# Fitting a minibinder to a polyketide cyclase/dehydrase

A valine on a loop of the target, a polyketide cyclase/dehydrase from Pseudomonadota, offered a binder both a nonpolar side chain to cover and a backbone to hydrogen-bond with. Variants of a 64-residue minibinder were compared at this site, each against its parent, the best design up to that point. All structures, and all judgments of stronger, weaker or unchanged binding, were computed rather than measured.

Target sequence: MPTVRARRIINAPVAQIWAAIRDFGSHSQWIEHHPKITLEGGDGLTIGVRRRVTYSDGSYFDEVLTGMDDRVWVQEYDVIGELPLPVYNVYGAMQLYPVSGEGPTLVERRLTYDTPLSEAEARDFEQSRLQLLSGSLDILAALFE

Starting binder: MSAYKMTREELIKEIADNQKEMQQAEAAFMKLGKKDPASFMQVHNLLLEELQELQRQLAEVEAE

Structure prediction before any mutation:
């Protein structure tokens, strides 16, 4: 199962970044195209809450918050339901690593999946996922400038 | 890291991105008077491990 990892230094204290991302319903501002996010089964801090991420063309995907640990700055989720992409068993995480409590933070996004694609197609897909995750971190970083 | 082989061009880009992040983390650590050295070292070691693996993969690709 490949894991795609994107990282970026964001010039803000870890607690400030964590406050902005720990609510699973609040990510629209830094997801490309700013989709609508709706929650079912709890608020954005509820383990097991489901979110639907809906784009302006009506396409969507659903995710479940599976883990969150404010002590070590990690948020984990599963992608659920049928995807229009050639992947399955998809799960992701956001992980924060402070350079200093008052200083900047290394922010990591991880995405892990299985795929039926050939090795060459899977490599191209992996690079597209890396670009997507990195682009979202660039948008997130801009919120703290 | 990826389970799939990256191309030379992809590896060069990944190394450049890694080096930029290492420079930013070090600059911030120095600007803050070397506060929280254990936290900085965690970040530094993550980026260094990634760099070493990328360099190993690049050397392997270039030897083929």
């Amino acid at each position: 199962m490949p894991t795609v990892r994107a990282r970026r230094i964001i010039n803000a204290p870890v607690a400030q970044i964590w406050a902005a991302i720990r609510d699973f319903g609040s990510h629209s501002q830094w997801i490309e195209h700013h989709p609508k996010i709706t929650l079912e089964g709890g608020d954005g801090l509820t383990i097991g809450v489901r979110r639907r991420v809906t784009y302006s063309d009506g396409s969507y995907f659903d995710e479940v918050l599976t883990g969150m640990d404010d002590r070590v700055w990690v948020q984990e989720y599963d992608v659920i339901g049928e995807l229009p992409l050639p992947v399955y068993n998809v799960y992701g995480a956001m992980q924060l690593y402070p350079v200093s409590g008052e200083g900047p933070t290394l922010v990591e996004r991880r995405l892990t999946y299985d795929t039926p694609l050939s090795e060459a197609e899977a490599r191209d897909f992996e690079q597209s996922r890396l670009q997507l995750l990195s682009g979202s971190l660039d948008i997130l970083a801009a919120l703290f400038e | 890291m990826s389970a799939y082989k990256m191309t030379r061009e992809e590896l060069i880009k990944e190394i450049a991105d890694n080096q930029k992040e290492m420079q930013q983390a070090e600059a911030a650590f120095m600007k803050l008077g070397k506060k929280d050295p254990a936290s900085f070292m965690q970040v530094h070691n993550l980026l260094l491990e990634e760099l070493q693996e990328l360099q190993r993969q690049l050397a392997e690709v270039e030897a083929e």

That valine, Val99, formed a backbone hydrogen bond with Phe40 on the binder's second helix, which also covered target Tyr97 and Leu106. The first helix met target Ile9 and Pro104, and the binder's N-terminal tail reached a target helix bearing Arg123 and Glu126.

## Around the target's Val99 loop

Phe29Leu, in the first helix, gave a large predicted loss. The phenylalanine had only grazed target Val99, yet the variant could not be placed reliably on the target. So faint a contact does not explain the result, although the ring may have supported the binder's own fold.

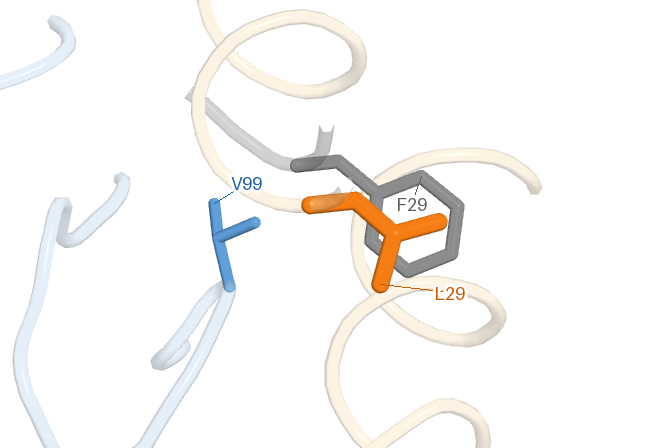
Phe29Leu beside target Val99, with the old side chain gray, the new one orange and target residues blue. Each close-up shows one of several predicted models, with close polar atoms joined by dashes; the text counts only contacts that most of the models share.

Ala3Arg + Lys35Tyr + Asp36Met also brought a large predicted loss, with no dependable binding pose. In the parent, Ala3 rested on target Pro2, Lys35 formed a salt bridge with target Glu102, and Asp36 hydrogen-bonded to target Ser100 and the Gly101 backbone. Removing the charges from these two interhelix loop positions may have hurt, but the tail edit could share the blame.

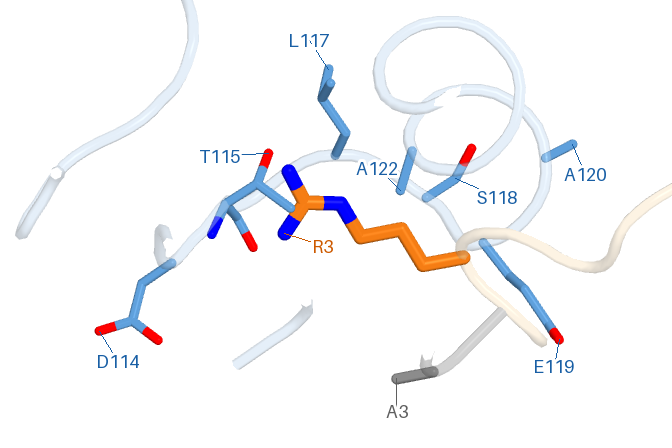
Ala3Arg overlaid on the parent's pose, near target Thr115, Glu119 and Ala122.

Ala28Ile + Phe40Tyr produced a predicted gain and became the parent. Where alanine had touched only target Pro104, the larger isoleucine also reached Ile9 and Val99, plausibly burying more nonpolar surface. Binder Tyr40 kept the backbone hydrogen bond to Val99 but lost the packing against it, while binder Glu21 acquired a salt bridge to target Arg7. Neither edit was tested alone.

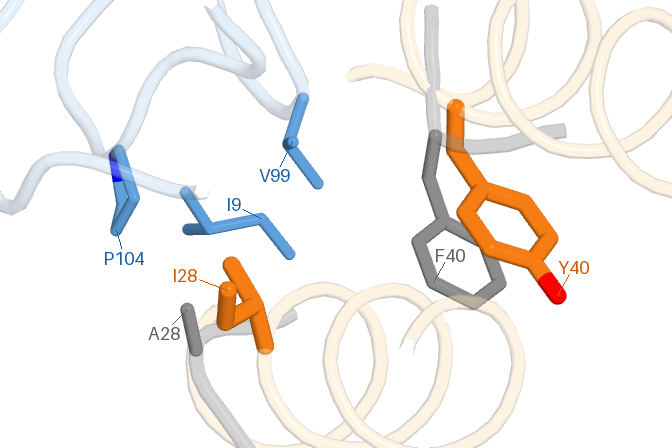
Ala28Ile + Phe40Tyr with target Ile9, Val99 and Pro104.

A large predicted loss followed Ala25Tyr + Lys35Tyr. In the first helix, Ala25 had just brushed target Ile9 and Val99, whereas tyrosine lay against Ile9 and Leu106. Meanwhile, Tyr35 gave up the salt bridge to target Glu102, and binder Asp36 lost its hold on target Ser100 and Gly101. The added packing apparently could not offset a loosened loop.

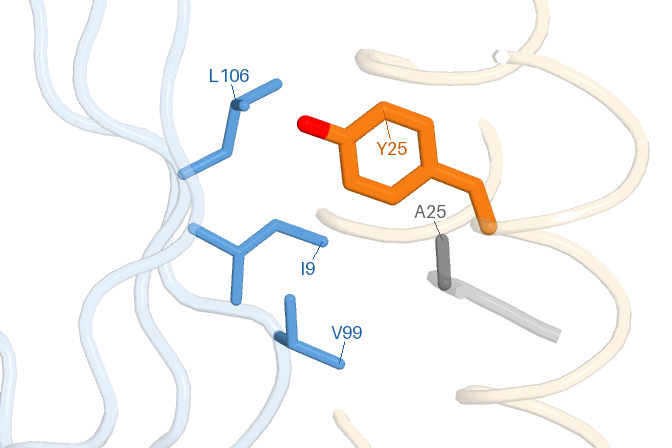
Ala25Tyr among target Ile9, Val99 and Leu106.

## The binder's tail and second helix

Tyr4Arg + Ser39Ala + Gln42Lys led to a large predicted loss, and the binder's position became uncertain. Tyr4 had lain along target Glu119, Ala122, Arg123 and Glu126, hydrogen-bonding to the last. On the second helix, Ser39 had touched target Pro98 and Gln42 had skimmed target Tyr97. Losing the tail's aromatic ring is a plausible cause, though it was not isolated.

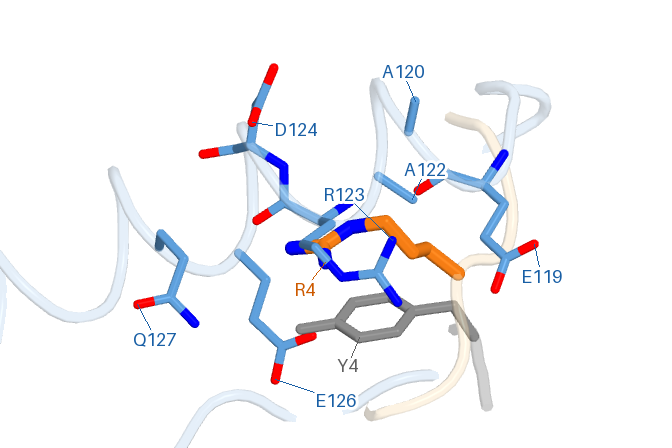
Tyr4Arg overlaid on the parent's pose, beside target Glu119, Ala122, Arg123 and Glu126.

For Leu46Ile, the result was a large predicted loss. Leucine had packed against target Tyr97, and isoleucine, which branches closer to the backbone, added target Arg7 and Leu106. Elsewhere, binder Glu21 traded Arg7 for target Ile9, and binder Met1 lost its backbone hydrogen bond to target Thr3. More contacts at the edited position did not mean a better interface overall.

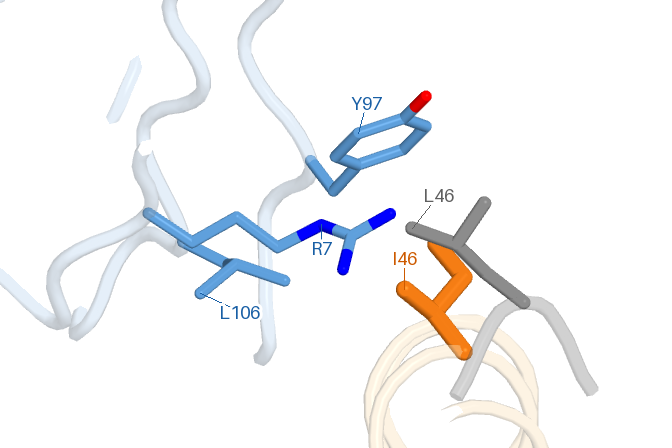
Leu46Ile with target Arg7, Tyr97 and Leu106.

Tyr4Leu + Glu10Leu caused a large predicted loss. Leu4 kept none of the tyrosine's steady contacts, and position 10, in the first helix, exchanged a salt bridge with target Arg123 for packing against target Gln127. The binder shifted, and its tail lost contacts with target Pro2, Thr3 and Glu126. This charged target helix seemed to prefer partners with polar groups.

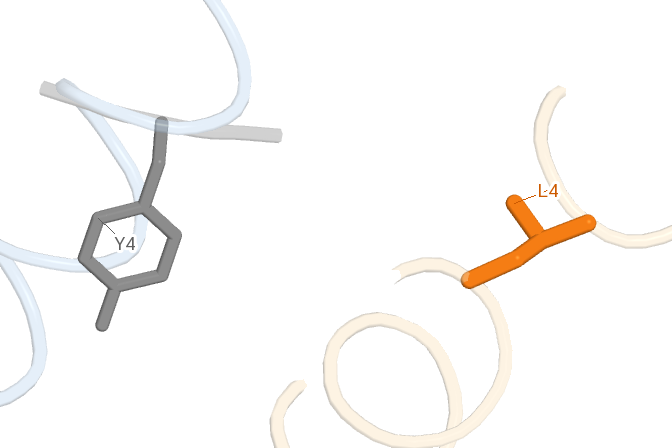
Tyr4Leu, with the parent binder overlaid on the variant's pose and no target residue near enough to draw.

## The target's Arg7–Ile9 strand and the neighboring loop

Glu21Gln + Asp36Gln + Leu46Tyr showed a large predicted loss and no well-defined pose. The glutamines neutralized side chains that had engaged target Arg7 and the Ser100–Gly101 stretch, while tyrosine enlarged the residue facing target Tyr97. The effects of charge and size could not be separated.

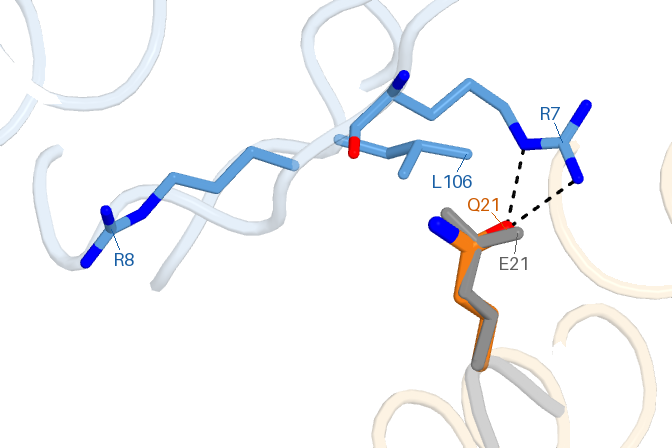
Glu21Gln near target Arg7, Arg8 and Leu106.

With Ala25Ile + Asp36Tyr came another large predicted loss. Ile25 turned alanine's glancing contacts with target Ile9 and Val99 into packing, but binder Ile28 lost those same partners, suggesting competition for one patch. Tyr36 made no lasting contact in place of the aspartate's hold on target Ser100 and Gly101.

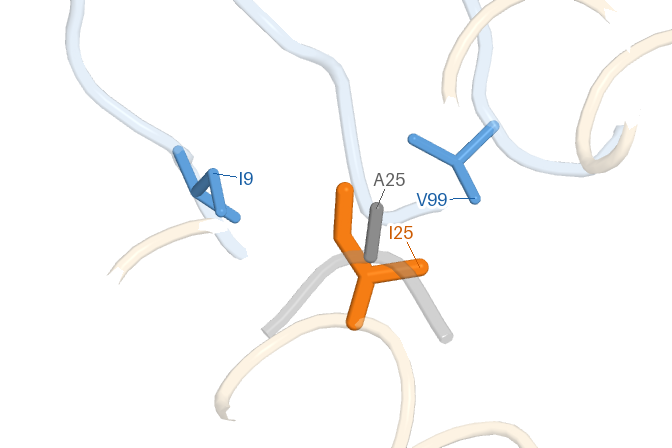
Ala25Ile beside target Ile9 and Val99.

Glu21Asp + Ser39Asp + Val43Phe resulted in a large predicted loss. The shorter Asp21 touched target Ile9 instead of pairing with Arg7, and Asp39 stayed on target Pro98. Phe43 kept target Val99 but left Tyr97, spreading over Ile9, Pro104, Thr105 and Leu106. The binder moved and its Glu10 lost the salt bridge to target Arg123, perhaps because the ring needed more room than valine.

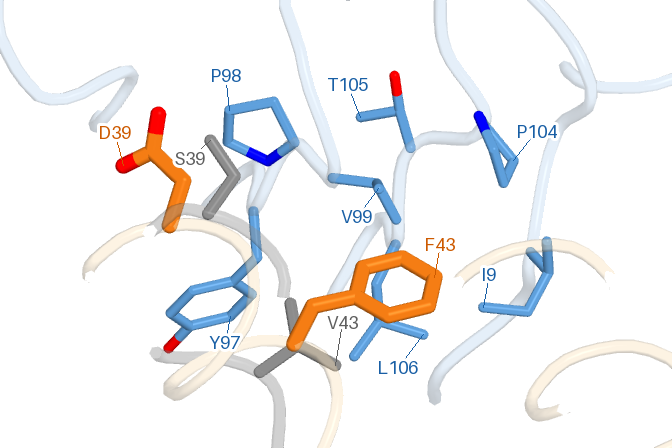
Val43Phe + Ser39Asp amid target Ile9, Tyr97, Pro98, Val99, Pro104 and Leu106.

Asp17His, in the first helix, gave a large predicted loss. Aspartate had made no stable target contact, whereas histidine hydrogen-bonded to the backbone of target Arg7. However, binder Glu21 lost Arg7 and binder Met1 lost target Thr3, so the new bond may have come at the price of an unfavorable rearrangement.

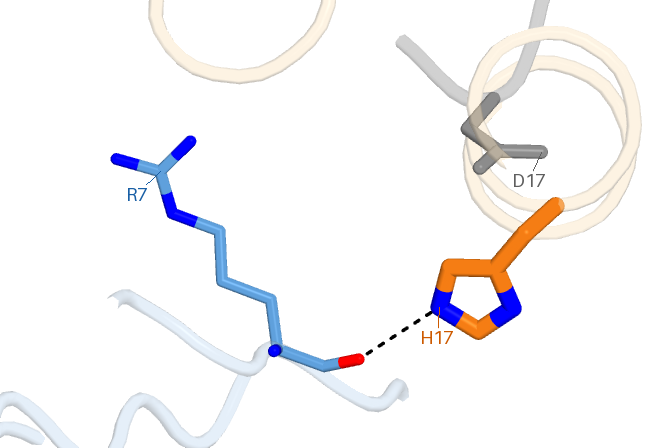
Asp17His next to target Arg7.

Asp36Gln + Tyr40Ile incurred a large predicted loss, leaving no trustworthy pose. Asp36 had hydrogen-bonded to the backbone of target Gly101, and Tyr40 to that of Val99. Isoleucine retains the backbone groups Tyr40 used, so its different shape or the loss of the short, charged aspartate may have mattered.

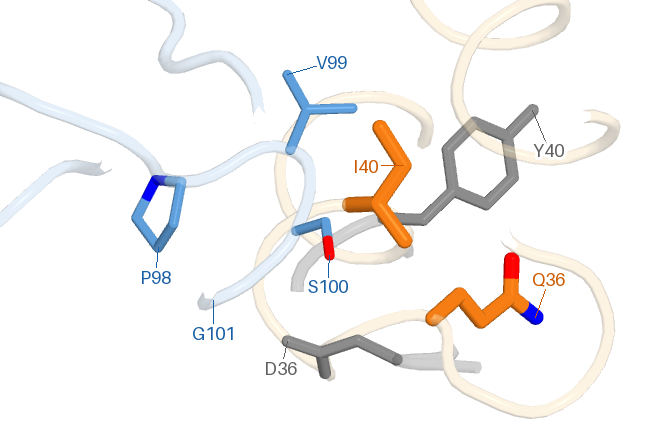
Asp36Gln + Tyr40Ile overlaid on the parent's pose, by target Pro98, Val99, Ser100 and Gly101.

Glu21Leu yielded a predicted gain and was carried forward. Glutamate had paired with target Arg7; leucine gave up the salt bridge, kept the packing and added target Ile9 and Leu106. Arginine has a hydrocarbon stem beneath its charged tip, and together with those neighbors it probably formed a patch better suited to a nonpolar residue.

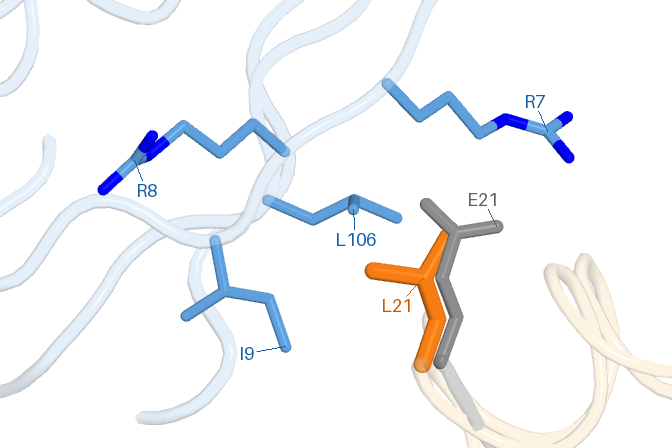
Glu21Leu with target Arg7, Arg8, Ile9 and Leu106.

## Across the binder's helices and loops

Asp36His + Glu50Tyr left predicted binding about the same and was not kept. His36 lay against target Ser100 and Gly101 without the aspartate's hydrogen bond. On the second helix, Tyr50 only brushed target Arg7, where glutamate had formed salt bridges with Arg5 and Arg7. Either those polar interactions were dispensable or other changes compensated.

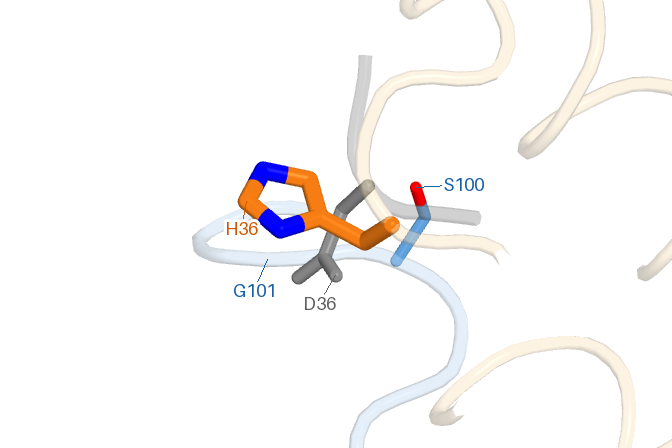
Asp36His beside target Ser100 and Gly101.

Met1Ser + Ile28Ala + Leu46Ile brought a predicted gain and became the parent. Binder Met1 had by then only skimmed the target's N-terminus, whereas Ser1 formed a backbone hydrogen bond with target Thr3. Ala28 gave up target Ile9 and Val99 but kept Pro104, and Ile46 stayed on target Tyr97. No single edit can take the credit. Leu46Ile had fared badly alone, so either its companions outweighed it or the new setting, including Leu21, changed its effect.

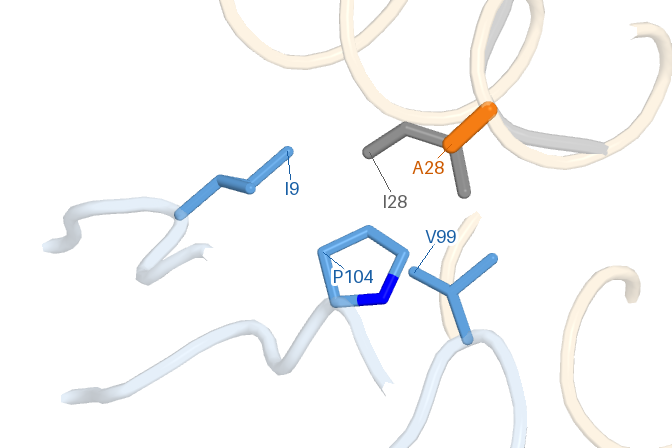
Ile28Ala near target Ile9, Val99 and Pro104.

Ser39Leu made no appreciable difference to predicted binding, and the parent stayed. Serine had lightly touched target Pro98 and Val99, while leucine packed against Pro98 and Ser100. Covering this part of the loop appeared to add little.

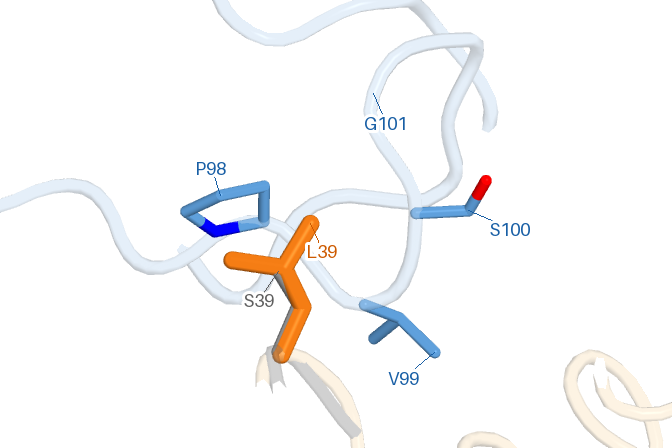
Ser39Leu with target Pro98, Val99, Ser100 and Gly101.

Gln23Asn was also about neutral in the prediction and was set aside. Neither amide at this first-helix position touched the target steadily, consistent with a site outside the interface.

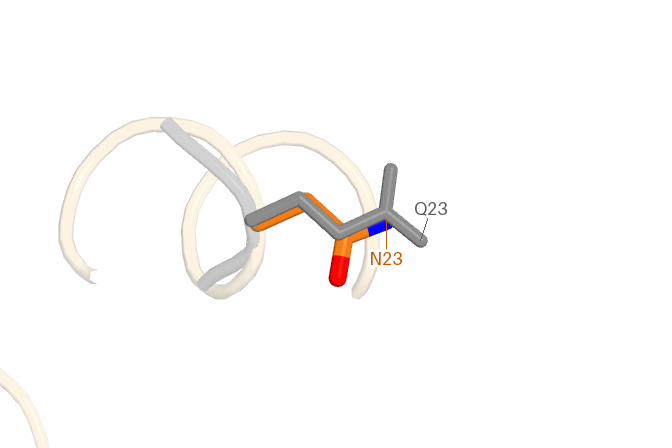
Gln23Asn, with no target residue close enough to draw.

## The interface as a whole

The best design overall carried Met1Ser + Glu21Leu + Phe40Tyr + Leu46Ile, with position 28 back at alanine. It showed a large predicted gain over the start, and its interface was modelled with confidence.

Final binder: SSAYKMTREELIKEIADNQKLMQQAEAAFMKLGKKDPASYMQVHNILLEELQELQRQLAEVEAE

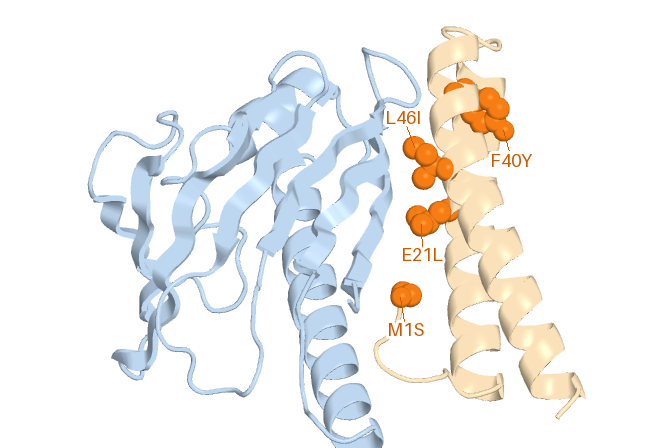
The final complex, with the target pale blue, the binder pale orange and side chains that differ from the start as orange spheres.

The predictions favored a nonpolar center with polar contacts around it. The clearest preference was for leucine at binder position 21, against target Arg7, Arg8 and Ile9. Beside it, the best design placed an aromatic residue at 40 on target Val99, aliphatic residues at 43, 46 and 47 over target Tyr97 and Leu106, and alanine at 28 on target Pro104.

At one edge, the favored arrangement kept binder Tyr4 along the target helix, Glu10 paired with target Arg123, and the tail's backbone bonded to target Thr3. At the other, it kept Lys35 opposite target Glu102 and aspartate at 36 against target Ser100, although histidine was tolerated there in one combination.

The predictions argued against Phe29Leu and Asp17His, even though the original residues had little or no target contact. Less certainly, because the edits came in groups, they disfavored larger side chains at 25 and 43 and the replacements tried for Tyr4, Glu10, Lys35 and Tyr40. Extra packing was often accompanied by lost contacts elsewhere, so each edit had to be judged across the whole modelled interface.